Designing a minibinder against a Streptomycetaceae DUF2958 protein

How does a small protein grip a surface where oily side chains, exposed backbone and charged groups lie side by side? This site on a DUF2958 domain-containing protein from Streptomycetaceae combines a loop rich in proline and leucine with strands bearing aromatic and acidic residues. A binder has to cover nonpolar surface while repaying the polar groups it strips of water. All structures and effects on binding described here come from computation, and none from experiment.

Target sequence: MTELHSANVEPASWAWGAMPEQNRHVRGHEFYPPFADLEKIPALYATDGQSFEEKTLHIHYFTGGSDWYIAEVDPASGLAFGWARVNYPEGEWGYIHLVELEELYLTPAPRPGALSLPILVERDLDFTPTRAADIPAMAS

Starting binder sequence: MLKIDENKLTIIFEKDGEKIEKTYPRPESAEEIFKQIAKTFKEFFGKEIDPAYYKYYVGDENKASERSIKNLKRLAEILERAVN

This is the structural model for those sequences.
Amino acid sequence: MTELHSANVEPASWAWGAMPEQNRHVRGHEFYPPFADLEKIPALYATDGQSFEEKTLHIHYFTGGSDWYIAEVDPASGLAFGWARVNYPEGEWGYIHLVELEELYLTPAPRPGALSLPILVERDLDFTPTRAADIPAMAS
Amino acid sequence: MLKIDENKLTIIFEKDGEKIEKTYPRPESAEEIFKQIAKTFKEFFGKEIDPAYYKYYVGDENKASERSIKNLKRLAEILERAVN
């Protein structure tokens, strides 16, 4: 048993390290969660047996009046399933491309003499895994 | 950095090792918090912040909710980075 090659299994190539992250420097924090948190997020389709209210959301992204809550993720591609509202009063469950959120970068032109500031999607660093039923934004 | 409790708002900026801190009575709305951030920033660094940025960072919400406060805390971080 000890000579079985379990200790020689190739190291997991965990996809967060392979996904493009081009705005980390401007954002000032990592867009993708740490590998330890990633391992806890269900794969795509893994929560199909749960009602929407019972699904656990693992990541909250936000910018302005927009929110994305992530229930499932394929870390190899950045394709996710979750709930999003994008400048609308109501949100929808659907597929979310995390690389597209990371890439979003706007510098609206300020009036003359005023400071130019970047607009990015932020990862909510205070968010902990929470059932959809317990997230206020999703109840309204 | 913003710190906010039921009674007060504290705005903290750091530049070149110096810490600048100002405390105000808690504003009732997110827009008033934004205005205090902009006023404090202009007072200490001489830079204008376009009021149109309120909508970009906070959206249409005027309540000082957990969500709008989170957005305003992020704004304060970005402003501090802009002067360093």

Each variant is made from and compared with the template, meaning the best design so far.

What does Y53L do in the binder's second helix? Y53 lies against the target's P108, P110 and L117 and hydrogen-bonds to the backbone of P108 and L117. The variant underperforms in silico and is dropped. Leucine keeps only the L117 contact, and nearby contacts rearrange. It probably cannot stand in for a residue that offers both a broad ring and a hydroxyl.

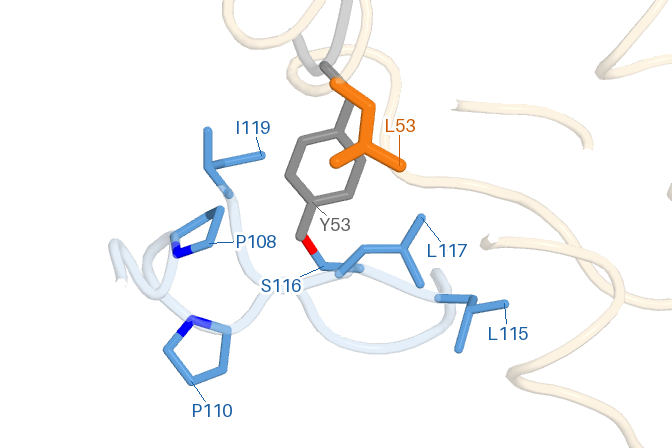
Y53L is shown with the old side chain in gray, the new one in orange and target residues, including P108, P110 and L117, in blue. Each close-up shows one of several predicted models, with close polar atoms joined by dashes; the text counts only contacts that most of the models share.

How does K70L fare in the third helix? The binder's K70 rests on the target's F62 and forms a salt bridge with its D124. By the model, this variant is less likely to bind. Leucine still touches both residues but has no charge, which suggests that the salt bridge matters.

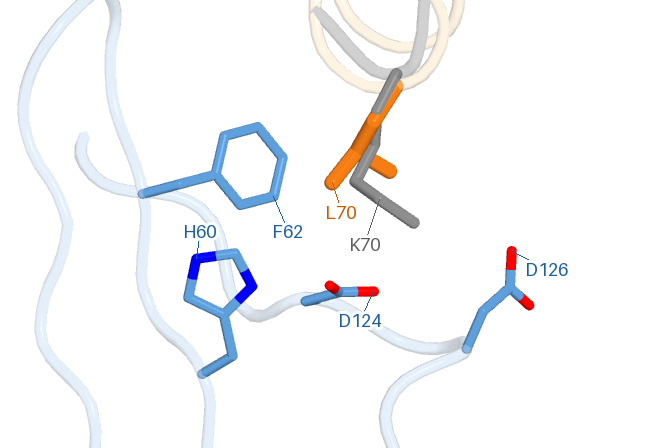
K70L appears beside target residues H60, F62, D124 and D126.

What happens when E48D and P51N are combined? E48, in a binder loop, pairs with the target's R111, touches A114 and shares a backbone hydrogen bond with L115. P51, in the second helix, also meets target R111. The variant underperforms badly in silico, and no reliable bound arrangement emerges. Losing proline's rigidity may unsettle the start of the helix, but this pair alone cannot assign blame.

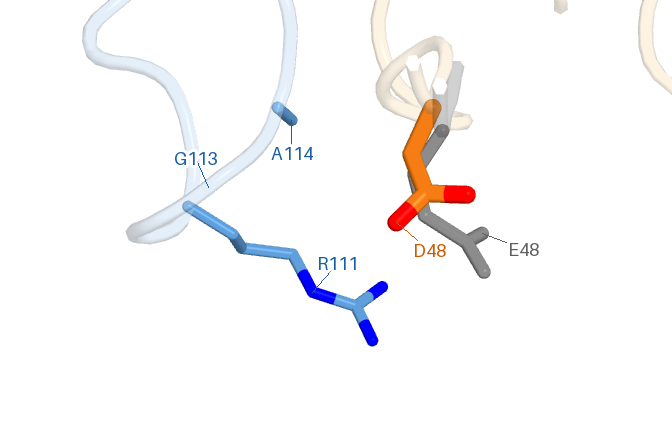
E48D is drawn with target residues R111, G113 and A114.

And if E48D comes with R81H? E48 has the contacts just described, while R81, in the binder's third helix, hydrogen-bonds to the backbone of target V26. This variant outperforms the template in silico, and both replacements are carried forward. The shorter D48 loses the salt bridge but keeps its links to target A114 and L115. H81 lies against target V26 and bonds to the backbone of H25. Neither replacement can be credited alone, although the tolerance of D48 here points to P51N as the earlier problem.

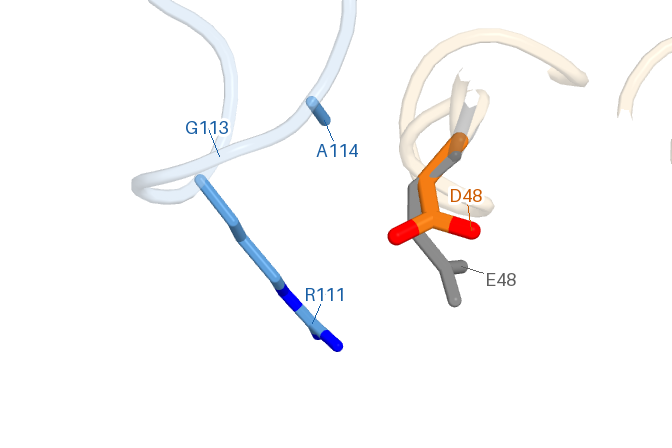
E48D is seen near R111, G113 and A114 of the target.

What comes of D48E together with I49P? In the binder loop, D48 contacts the target's A114 and L115, while I49 only grazes its A114 and L117. The variant is far less likely to bind, by the model, which cannot place it with confidence. Since glutamate was accommodated in the starting design, proline is the likelier cause, perhaps by bending the backbone that pairs with target L115.

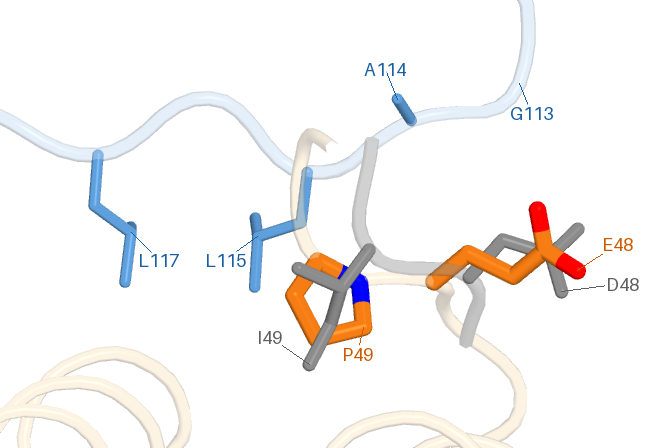
D48E and I49P are shown with target residues G113, A114, L115 and L117.

How does the first helix respond to F41W? The binder's F41 sits against the target's L115. The variant underperforms severely in silico, leaving no trustworthy complex to inspect. The larger indole may not fit the space that the phenyl ring occupies.

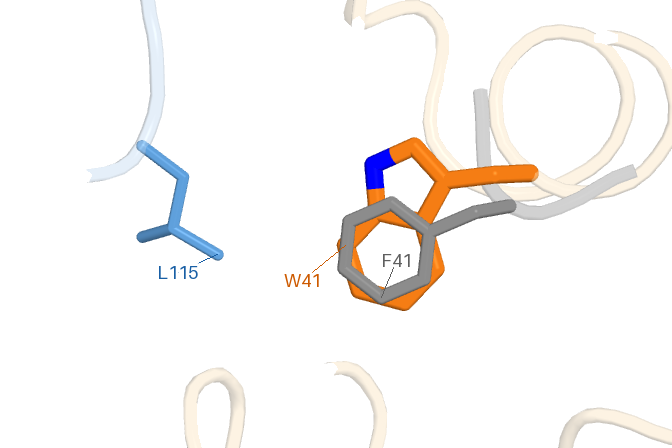
F41W is drawn next to target L115.

What about I49E on its own? The binder's I49 has only a glancing contact with target A114 and L117. By the model, binding becomes much less likely, and the binder's placement is uncertain. The sparse contacts do not explain this. Isoleucine may anchor the loop within the binder, a job that neither glutamate nor proline would do well.

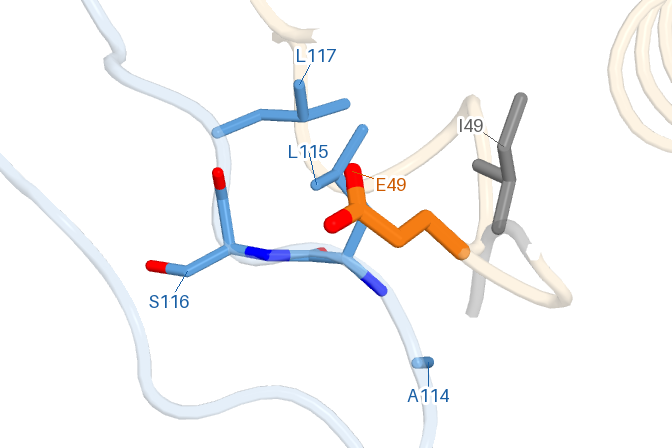
I49E is overlaid on the template's pose near target A114, L115, S116 and L117.

What follows from removing a hydroxyl with Y56F? Y56, in the binder's second helix, leans on the target's P108 and I119. The variant underperforms by a wide margin in silico. The ring keeps I119 but leaves P108 for target T63 and G64. Binder Y53 also loses its hydrogen bond to P108, and binder Y57 its contact with I119. The hydroxyl has no hydrogen bond to the target, so it may help indirectly, by keeping the three tyrosines aligned.

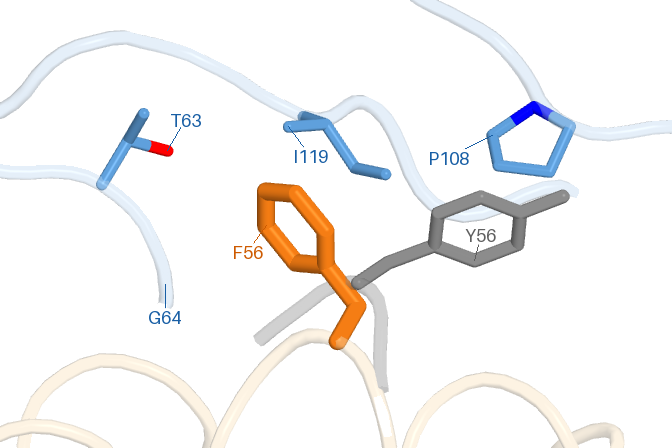
Y56F appears among target residues T63, G64, P108 and I119.

What does D50Y do in the binder loop? In the template, D50 touches the target's P110 and holds its R111 through a salt bridge and a hydrogen bond to the backbone. The variant is far less likely to bind, by the model, and has no dependable docked position. A bulky, neutral ring probably cannot reproduce the close pairing of a small acid with arginine.

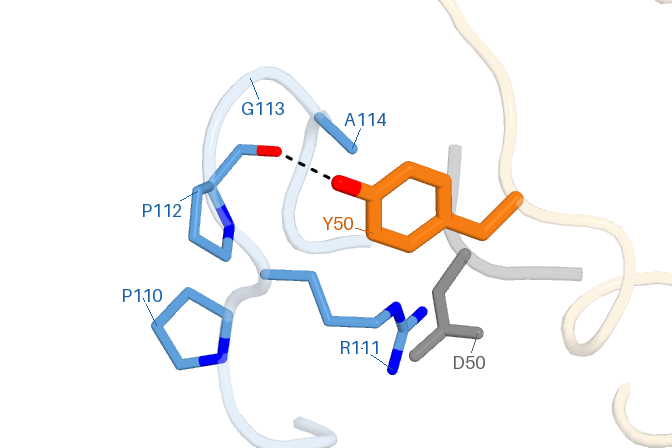
D50Y is shown along the target stretch from P110 to A114.

Does V58L make a difference? V58, in the binder's second helix, just brushes the target's G64 and G65. The variant underperforms in silico. Leucine makes equally little contact, while binder R67 shifts from target F62 to G65 and binder P51 picks up target R111. These small changes offer no clear explanation.

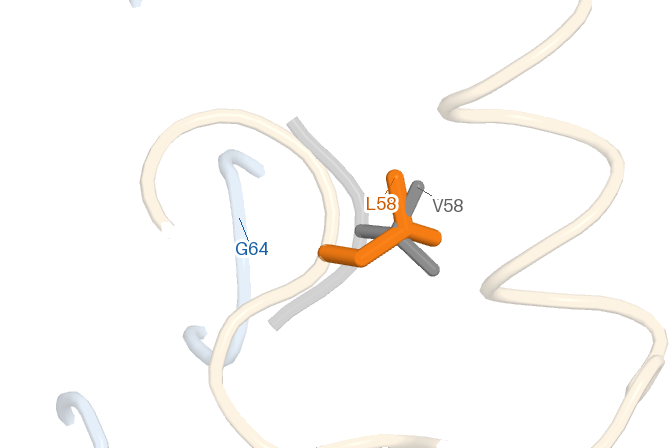
V58L is drawn beside target G64.

What is the effect of Y57T? The binder's Y57, on the same helix, covers the target's L117 and I119 and hydrogen-bonds to the backbone of P118. By the model, the variant is much less likely to bind, with no convincing fit to the target. Threonine also has a hydroxyl, but is presumably too short to reach that backbone or cover the nonpolar pair.

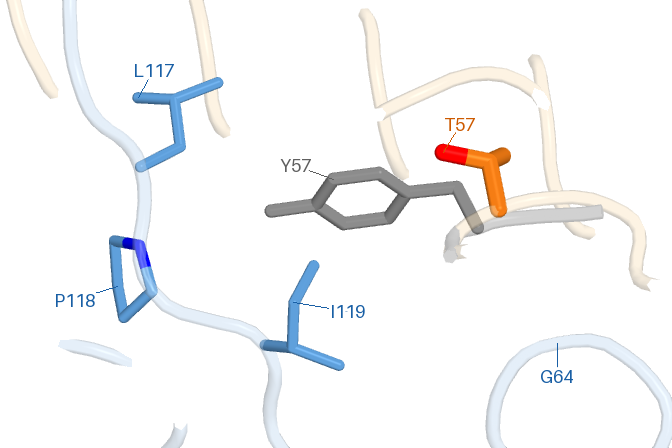
Y57T is seen with target residues G64, L117, P118 and I119.

How does N71S turn out? N71, in the binder's third helix, hydrogen-bonds to the backbone of target G64. The variant is more likely to bind, by the model, and becomes the template. Serine gives up that bond and scarcely reaches target F62 and G64, while binder Y53 gains contact with target I119. A smaller residue may let the surrounding surfaces settle together.

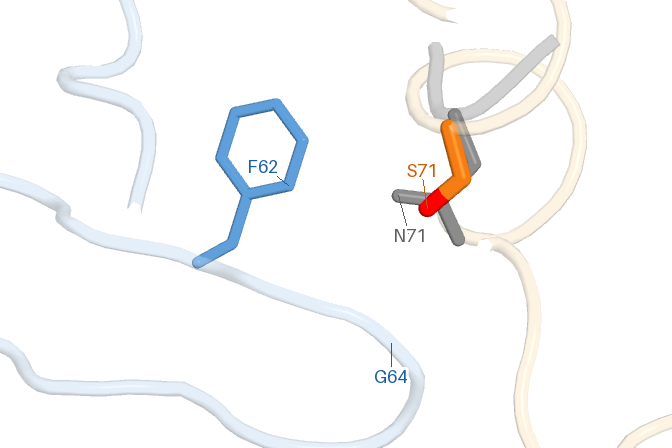
N71S appears near target F62 and G64.

What if G59H adds a side chain after the second helix? G59, in a binder loop, lies at the fringe of the target's G64 and G65. The variant underperforms heavily in silico, and its bound position is unresolved. Histidine may crowd the target's turn, or the binder loop may need backbone angles that glycine adopts most easily.

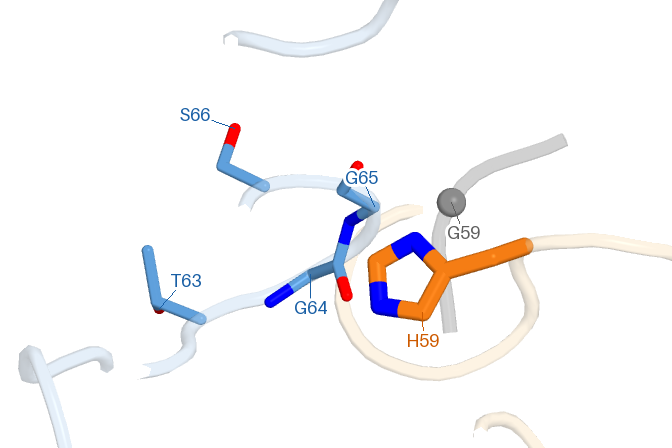
G59H is superimposed on the template's pose beside target T63, G64, G65 and S66.

Where does I78R lead? The binder's I78, in the third helix, rests against target P118. The variant is less likely to bind, by the model. Arginine gains a salt bridge with target E122 and a hydrogen bond to the P118 backbone, but binder D50, Y53 and Y57 each lose a bond to the target's backbone. The new polar contacts seem to come at the expense of an established network.

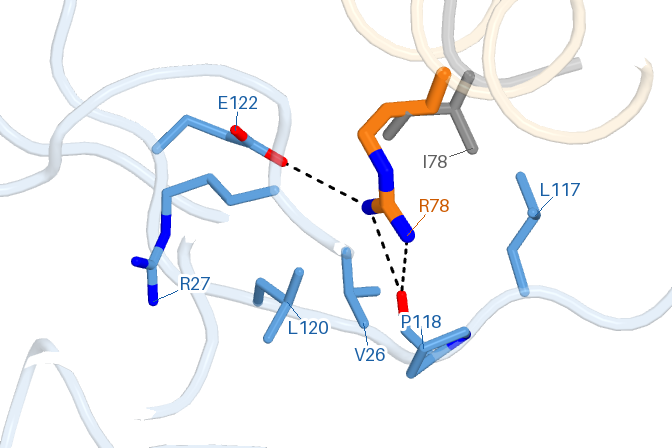
I78R is shown with target residues including L117, P118, L120 and E122.

What does R74V bring, one helical turn away? The binder's R74 forms a salt bridge with target E122 and a hydrogen bond to the backbone of target R27. The variant outperforms the template in silico and takes its place. Valine loses both polar links, still touches E122 and now meets target F62. Compact nonpolar contact with that ring may be worth more than polar bonds that require a flexible arginine to shed water and hold still.

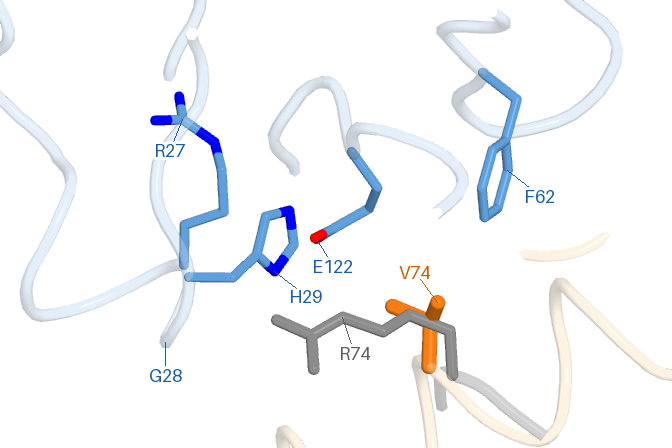
R74V is drawn with target R27, G28, H29, F62 and E122.

How does L79Q fare? L79, in the binder's third helix, nestles against target L117. By the model, the variant is far less likely to bind, and no credible complex is found. A polar amide probably suits this oily contact poorly and may also disturb the binder's own packing.

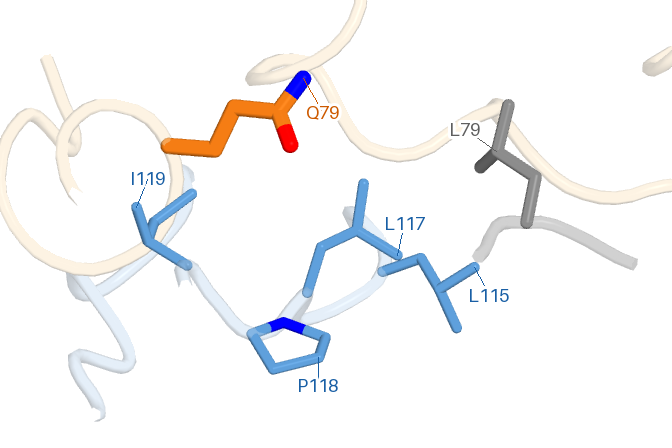
L79Q is laid over the template's pose near target L115, L117, P118 and I119.

What does Y53L do in the present template? Binder Y53 now contacts the target's P108, L117 and I119, and still bonds to the backbone of the first two. The variant underperforms greatly in silico. Leucine again retains only L117, and binder D50, Y57 and I78 lose contact with target P110, L117 and P118, respectively. New contacts from binder Y56 and I78 apparently do not compensate. Both tests suggest that this tyrosine organizes the grip on the target loop.

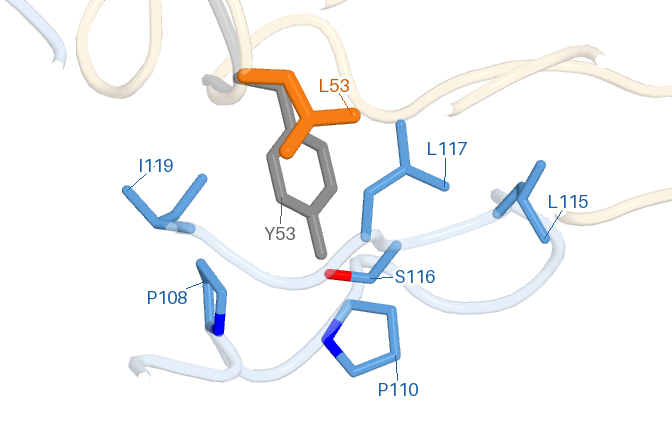
Y53L is seen among target residues including P108, P110, L117 and I119.

The best design overall carries E48D, N71S, R74V and R81H, and by the model it is far more likely to bind than the starting design.

Final binder sequence: MLKIDENKLTIIFEKDGEKIEKTYPRPESAEEIFKQIAKTFKEFFGKDIDPAYYKYYVGDENKASERSIKSLKVLAEILEHAVN

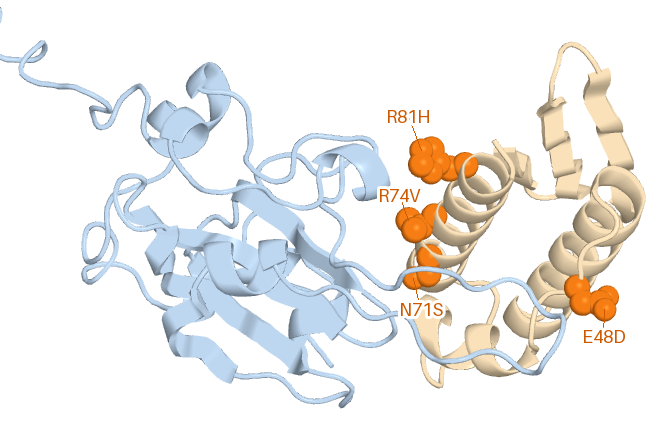
The whole final complex is shown with the target in pale blue, the binder in pale orange and the side chains that differ from the start as orange spheres.

So what does this target want from a binder? The predictions favor tyrosines at binder positions 53, 56 and 57, which together cover the target's P108, L117 and I119, with two also bonding to its backbone. Around them, nonpolar F41, I78 and L79 on the binder meet the target's L115, P118 and L117. The favored charges are a small acid at binder position 50 for target R111 and lysine at 70 for target D124. The backbone bond from binder position 48 to target L115 persists, as does the salt bridge from binder R67 to target D67, though neither is tested in isolation.

Near the target's F62, the predictions favor compact residues, with serine at binder position 71 and valine at 74, even at the cost of hydrogen bonds. They argue against extra bulk at binder positions 41, 50, 58 and 59, against polar or charged replacements at 49, 78 and 79, and more tentatively against adding proline at 49 or removing it at 51. They also caution against gaining a salt bridge at the price of the bonds that hold the backbone of the target's loop.